Nanobody mutants against the transcriptional repressor MprA

Target, the bacterial transcriptional repressor MprA: MSERDPLPAERKVLERLGHLPLDFRAMAAVSNLFRASTAIRRHMERTVLAEDRLSWTSFVVLWVLWVWDEMESRDLAAAVGISRPTSTGVVTTLERRGLVQRRRSDEDGRMVRVSLTPAGRRLIGSLFPRFNAAEAAVAACLTPQEQEALAGMLRAMYRTVGGNGAEG

Starting nanobody, numbered sequentially along the chain: EVKLVESGGGLVQPGGSLRLSCAASGFTSTSATMGWYRQTPGKQRDLVADITSTGRTNYGDSVKGRFTISRDNTKNTVYLQMNSLKPEDTAVYYCARLLPGFMQDTSYWGQGTQVTVSS

Predicted structure:
């Protein structure tokens, strides 16, 4: 059967709820976005990230520091999308592994900044090409044109629900 | 309290120059990635330039070689030097403290300053 056919769970939902006046086309689009996102994230965790003993959150921390350089710890938590206590725990774990470092400002002892160590930079620099290759493998069921169209459609939905002045 | 105040916009003829300033308060601008974006009506904001906390710079393709982002640490101010201006550069220019994440964006934006390039 085609990889494009409805999933067994989707067919079951239509069997049970198909008599209701619901927008099933929109349901299929949005619910499959959630389903694919969850499955792909778990796949990346089990395969690519596991090779370097990284959780998803640890990977995102390393990625953010790789892209944006040194950051205040509160800004890092916001950029990763986690609570400040959770961020502190993740940073502590990464620091014990020698991948990140913390510094207090000499001028303001309350400000803590987080940056990659040389080992952390080497790790994310070698990891991200492998992560991207796994992204390409996941997307390979789509043509290049379909990949571009999908990215555009996802951006449109993102702006619809998340674009109220917070977007860069 | 974080504040970003842009200045230096105005009307200029094609081929002219302007320098935009972004005065930052409530944080040290060298501790963050700072950027300039521009927006024309009906379009999304486009990257013009950014500068990281360690001084690395990045530019939009349409402005490379003509625009320069810099900062003066003693004044906590970020600048955009715009040379060889074209009518296509007409836009509202926004200063930003950038904090885009992997899954979300919590950047802070100034109010913007109008730049108009016209004869």
């Amino acid at each position: 059967m085609s990889e494009r056919d409805p999933l067994p769970a989707e067919r079951k939902v239509l069997e049970r709820l198909g008599h209701l006046p619901l927008d099933f086309r929109a349901m299929a689009a949005v619910s499959n976005l959630f389903r694919a996102s969850t499955a792909i994230r778990r796949h990346m965790e089990r395969t690519v990230l596991a090779e370097d003993r990284l959780s998803w959150t640890s990977f995102v921390v390393l990625w953010v520091l790789w892209v944006w350089d040194e950051m205040e710890s509160r800004d890092l938590a916001a950029a990763v999308g986690i609570s400040r206590p959770t961020s502190t725990g993740v940073v502590t774990t990464l620091e014990r592994r020698g991948l990140v470092q913390r510094r207090r400002s000499d001028e303001d002892g309350r400000m803590v900044r987080v940056s990659l160590t040389p080992a952390g930079r080497r790790l994310i620099g070698s990891l991200f090409p492998r992560f991207n290759a796994a992204e390409a493998a996941v997307a390979a069921c789509l043509t290049p044109q379909e990949q571009e169209a999908l990215a555009g459609m996802l951006r449109a939905m993102y702006r619809t629900v998340g674009g109220n002045g917070a977007e860069g | 309290e974080v504040k970003l105040v842009e200045s230096g916009g105005g009307l200029v003829q094609p081929g002219g120059s302007l320098r935009l300033s972004c005065a930052a308060s409530g944080f040290t601008s060298t501790s963050a990635t700072m950027g300039w974006y521009r927006q024309t009506p009906g379009k999304q904001r486009d990257l013009v330039a950014d500068i990281t906390s360690t001084g690395r710079t990045n530019y939009g393709d349409s402005v490379k070689g003509r625009f320069t982002i810099s900062r003066d640490n003693t004044k906590n101010t970020v600048y955009l030097q715009m040379n060889s201006l074209k009518p296509e550069d007409t836009a509202v220019y926004y200063c930003a403290r950038l904090l885009p994440g992997f899954m979300q964006d919590t950047s802070y934006w100034g109010q913007g300053t109008q730049v108009t390039v016209s004869s």

All structures here are computed models, and the binding outcomes are predictions drawn from them rather than measurements.

1. If the binder takes on T33I, its engagement with the target will likely be greatly enhanced. The starting nanobody cannot be placed reliably on MprA, whereas the mutant docks with I33, in CDR1, against target W68 and M71. Replacing a hydroxyl with hydrocarbon plausibly suits these two nonpolar side chains. This mutant becomes the reference.

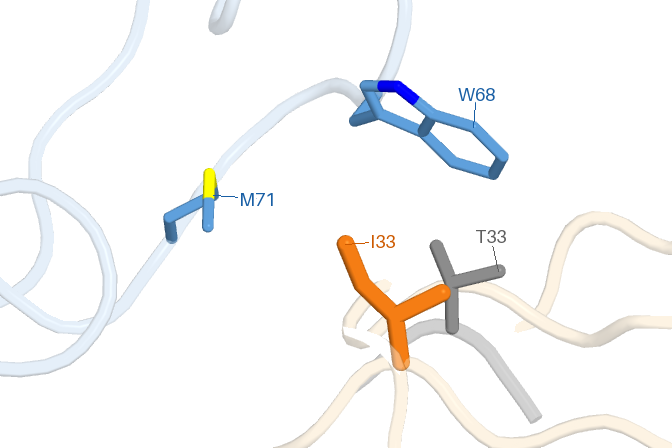
T33I beside target W68 and M71, with the old side chain gray, the new one orange and target residues blue. Throughout, dashed lines are the polar contacts of just the one model drawn; the description keeps to bonds found in a majority of the models.

2. The binder bearing S31H is predicted to engage the target about as tightly as the reference does. Serine at this CDR1 position hydrogen-bonds to target R113. Histidine keeps that bond and also lies against the arginine, but the added contact brings no evident benefit, so we keep serine.

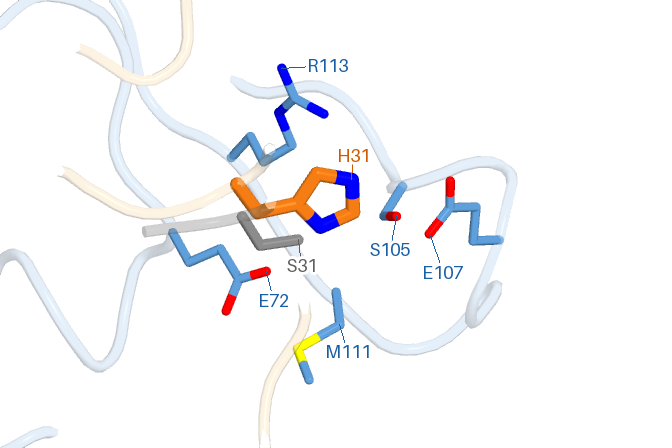
S31H with target E72, S105, E107, M111 and R113.

3. F102N is expected to leave the binder about as potent as the reference. In CDR3, F102 sits among target W56, F59, V60, W63 and F131, while asparagine only grazes target V60 and A79. The pose shifts: binder T28, S29 and T30 gain hydrogen bonds to target R74, D75 and R113, respectively, as binder S31, I33 and R97 lose their contacts with target R113, M71 and D75. The new bonds may offset the lost packing, so I would not call the ring dispensable. F102 stays.

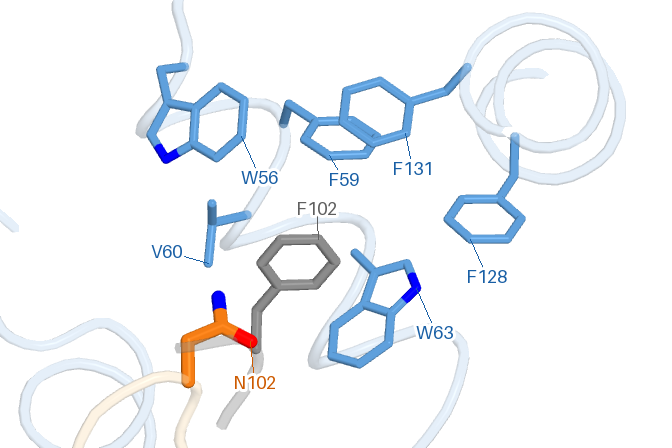
F102N with target W56, F59, V60, W63, F128 and F131.

4. With T106Y, the modelled binder binds about as strongly as the reference. This CDR3 threonine brushes target A78 and A166, and tyrosine rests on target G81 instead. Binder L98 and F102 gain packing against target W68 and F128, but binder S31 loses its hydrogen bond to target R113. The trade appears even, and the mutation is not retained.

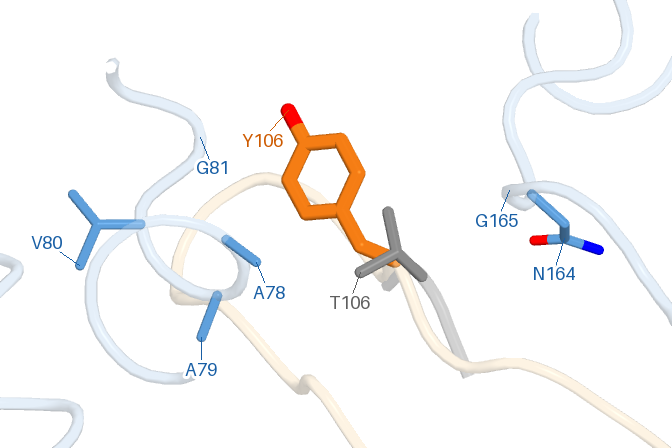
T106Y with target A78, A79, V80, G81, N164 and G165.

5. For T54N, predicted affinity is compromised. The CDR2 threonine hydrogen-bonds to target D69, whereas asparagine merely leans against it, and the bond from binder S31 to target R113 also goes. One polar side chain does not automatically stand in for another, although these losses need not be the whole explanation. The reference is unchanged.

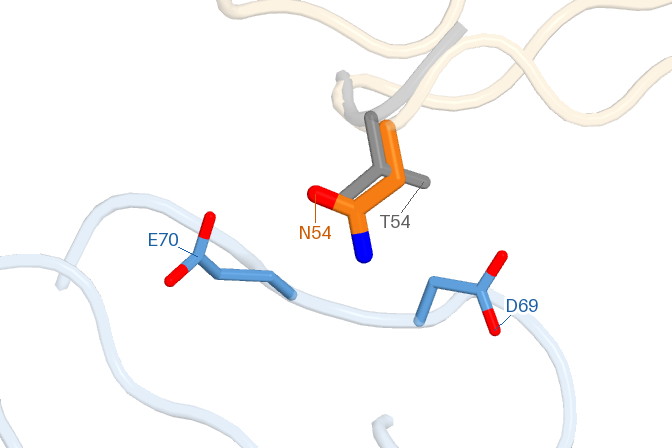
T54N with target D69 and E70.

6. If the binder takes on P100N and Y108L, both in CDR3, its engagement will likely be preserved. N100 lies against target W68 as proline does and adds a backbone hydrogen bond to it, while L108 gives up the tyrosine's contact with target A166. Binder L98 gains packing on target W68, and binder T54 loses its bond to target D69. Gains and losses may cancel, and neither mutation is kept.

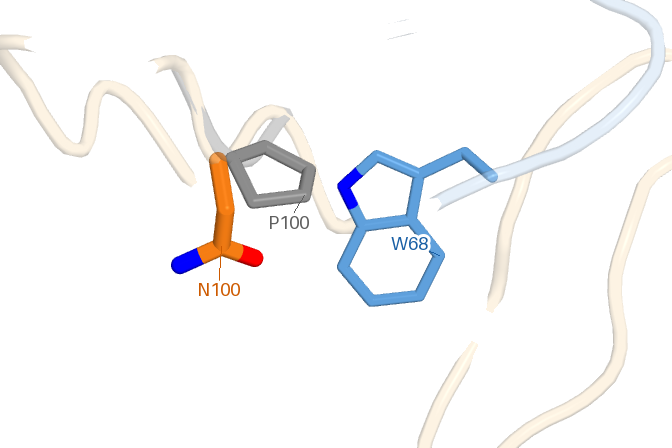
P100N with target W68.

7. The binder bearing M103W is predicted to hold the target about as tightly as the reference does. Methionine at this CDR3 position scarcely reaches target W56, and the larger indole packs against it. Aromatic contact here seems to add little, so methionine remains.

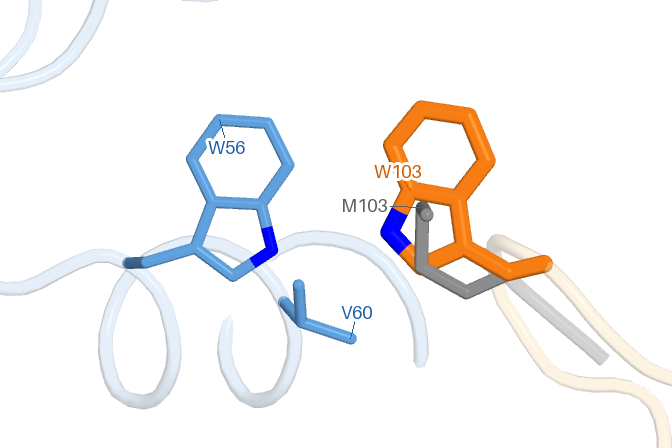
M103W with target W56 and V60.

8. R56Y is expected to render the binder far less potent than the reference. R56, in CDR2, forms a salt bridge with target D69, and with tyrosine there the complex no longer has a dependable pose. I infer that the charge pair, which a neutral ring cannot supply, helps anchor the nanobody. We keep arginine.

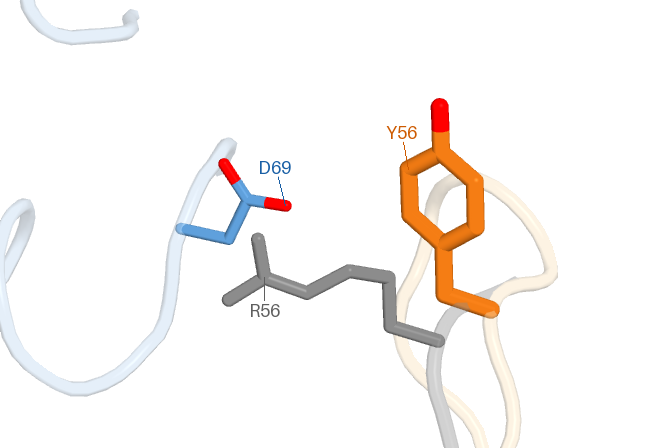
R56Y with target D69.

9. With L99D, the modelled binder binds far more strongly than the reference. The CDR3 leucine presses against target D75, while aspartate only skims target W68. The gains appear in CDR1, where binder S29 now hydrogen-bonds to target D75, and binder S31 packs against target M71 and bonds to the backbone of target E72. In exchange, binder S31 leaves target R113, binder I33 leaves target M71, and binder R97 loses its salt bridge to target D75. Removing a greasy neighbour may free that carboxylate for CDR1. This mutant, carrying T33I and L99D, becomes the reference.

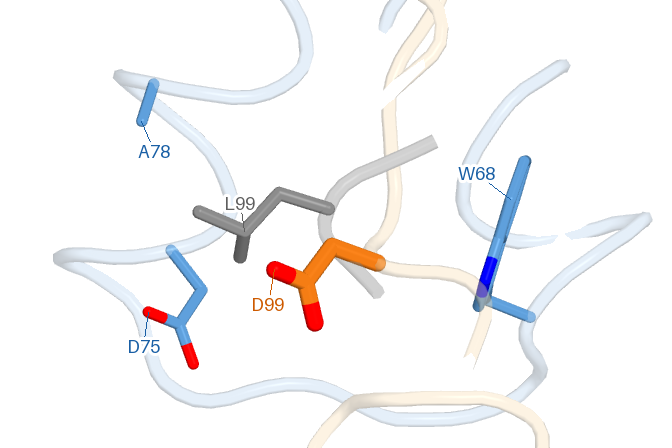
L99D with target W68, D75 and A78.

10. For A32W with G101Y, predicted affinity is reduced. Both original residues make only glancing contacts. W32, in CDR1, now reaches target M71 and D75, while Y101, in CDR3, just brushes target W68. Binder P100 trades target M71 for A79, and binder T54 and L98 lose their packing on target E70 and W68. The added bulk may displace neighbours, but we cannot apportion the effect between the mutations. Both are dropped.

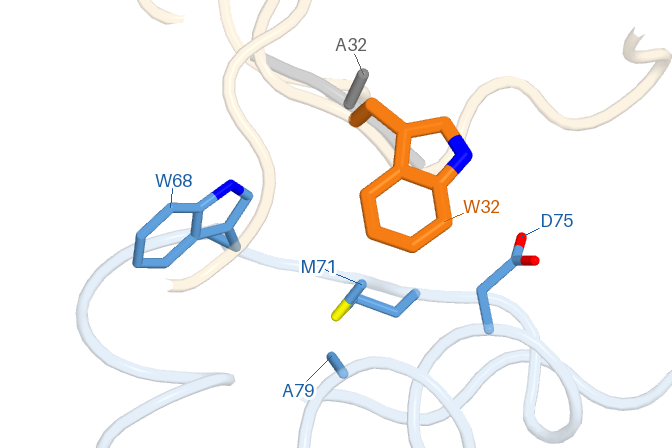
A32W with target W68, M71, D75 and A79.

11. If the binder takes on T54I, its engagement will likely be maintained. Isoleucine cannot make threonine's hydrogen bond to target D69, yet it retains the packing against target D69 and E70. Set beside T54N, this suggests that a beta-branched shape matters more than the hydroxyl, though the two mutants have different references. Threonine stays.

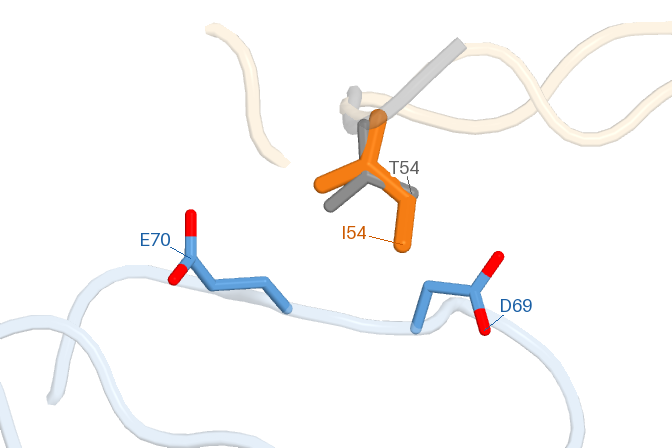
T54I with target D69 and E70.

12. The binder bearing P100V and Q104N is predicted to engage the target far less tightly than the reference does. Locally, these CDR3 changes look mild: V100 keeps target W68 and M71 and adds A79, while N104 still grazes target A78 and A79 but no longer Y158. Binder M103 even gains a backbone hydrogen bond to target Y158. However, binder I33 and F102 come away from target V67 and W56, and binder R56 loses its bond to the backbone of target W66. Proline's rigidity might help, but P100N was tolerated in an earlier pair, so the cause is unresolved. Neither mutation is kept.

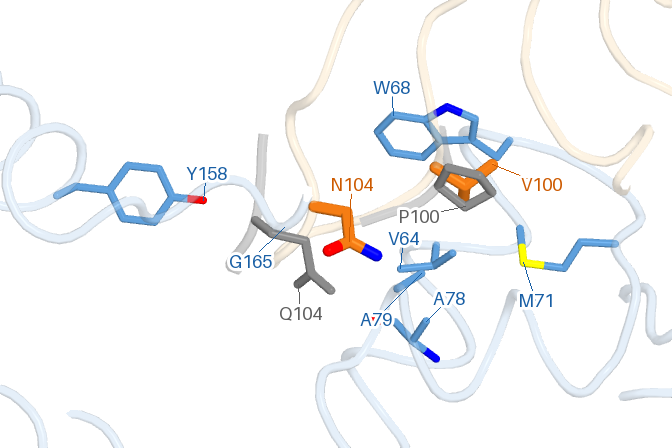
P100V and Q104N with target V64, W68, M71, A78, A79, Y158 and G165.

13. L98Y with G101A is expected to render the binder more potent than the reference. In CDR3, Y98 keeps the backbone hydrogen bond to target W68 but loses leucine's packing there. A101, like glycine, lightly touches target W63, V64, W68 and A79, and binder Y108 leaves target A166. These contacts do not explain the gain. Alanine may stiffen the loop, but neither mutation is tested alone. Both are carried into the new reference.

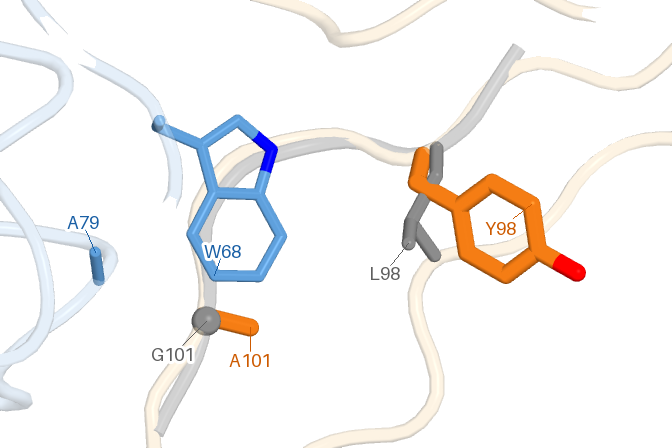
G101A and L98Y with target W68 and A79.

14. With S31K, the modelled binder binds far more weakly than the reference. By now this CDR1 serine nestles against target M71 and D75 and hydrogen-bonds to D75 and the E72 backbone. Lysine retains only the M71 contact and brings its positive charge near target R113. Binder S29 and S53 also lose their bonds to target D75 and the E70 backbone. Repulsion and a disrupted polar network probably both contribute; the histidine tolerated in an earlier reference is shorter and largely neutral. Serine stays.

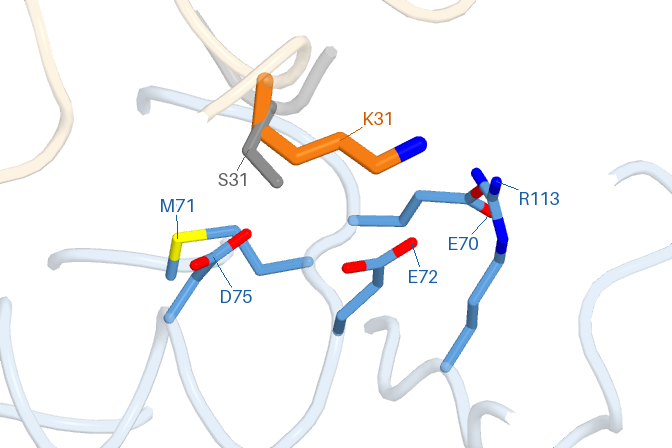
S31K with target E70, M71, E72, D75 and R113.

15. For A32L, predicted affinity is severely compromised. Leucine at this CDR1 position makes no more than alanine's faint contact with target W68, while binder S53 loses its hydrogen bond to the backbone of target E70. That seems little for so large a drop. A bigger side chain may disturb how the loops sit, which would also fit the mutant containing A32W. We keep alanine.

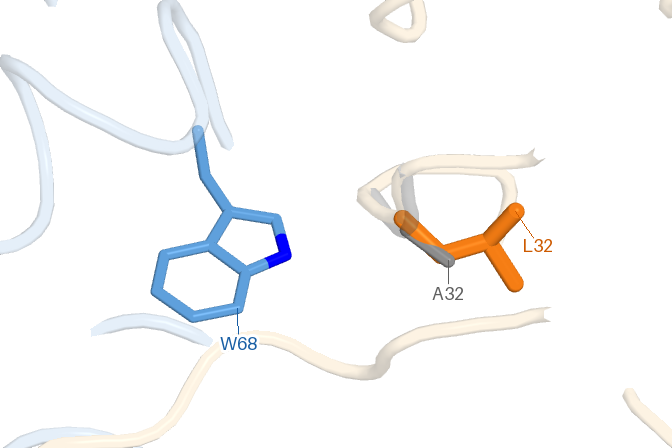
A32L with target W68.

The best design overall carries T33I, L98Y, L99D and G101A. It is predicted to bind far better than the starting nanobody, with a confidently modelled interface.

Its sequence: EVKLVESGGGLVQPGGSLRLSCAASGFTSTSAIMGWYRQTPGKQRDLVADITSTGRTNYGDSVKGRFTISRDNTKNTVYLQMNSLKPEDTAVYYCARYDPAFMQDTSYWGQGTQVTVSS

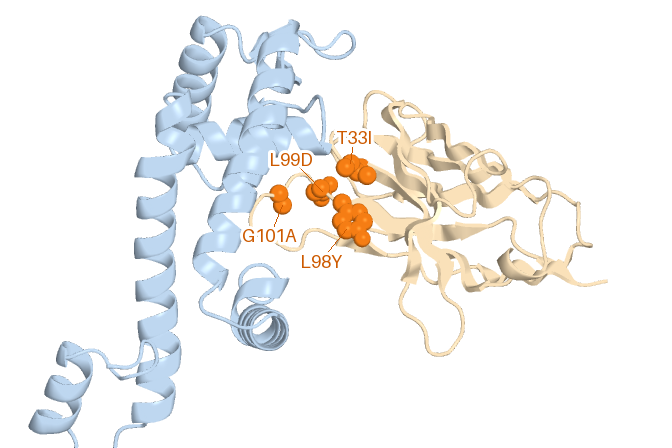
The whole final complex, with the target pale blue, the binder pale orange and side chains that differ from the start as orange spheres.

Against MprA, the predictions favor nonpolar packing around target W68, flanked by polar contacts. Binder position 33 wants a hydrophobic side chain such as isoleucine against target V67 and W68. Binder P100 covers target W68 and M71, and binder Y98 makes a backbone hydrogen bond to the same tryptophan. Binder F102 lies against target W56, V60 and W63, although a shifted pose tolerates asparagine, and binder D105 contacts target Y158.

On the polar side, the models favor small hydroxyl-bearing residues: binder S29 and S31 at target D75, T52 and T54 at target D69, and S53 at the target E70 backbone. Isoleucine also serves at position 54. They favor arginine at binder position 56 to pair with target D69, and aspartate over leucine at 99. They disfavor lysine at binder position 31, bulk at 32, asparagine at 54 and the P100V and Q104N pair, while larger aromatics at 103 or 106 add contact without improving predicted binding.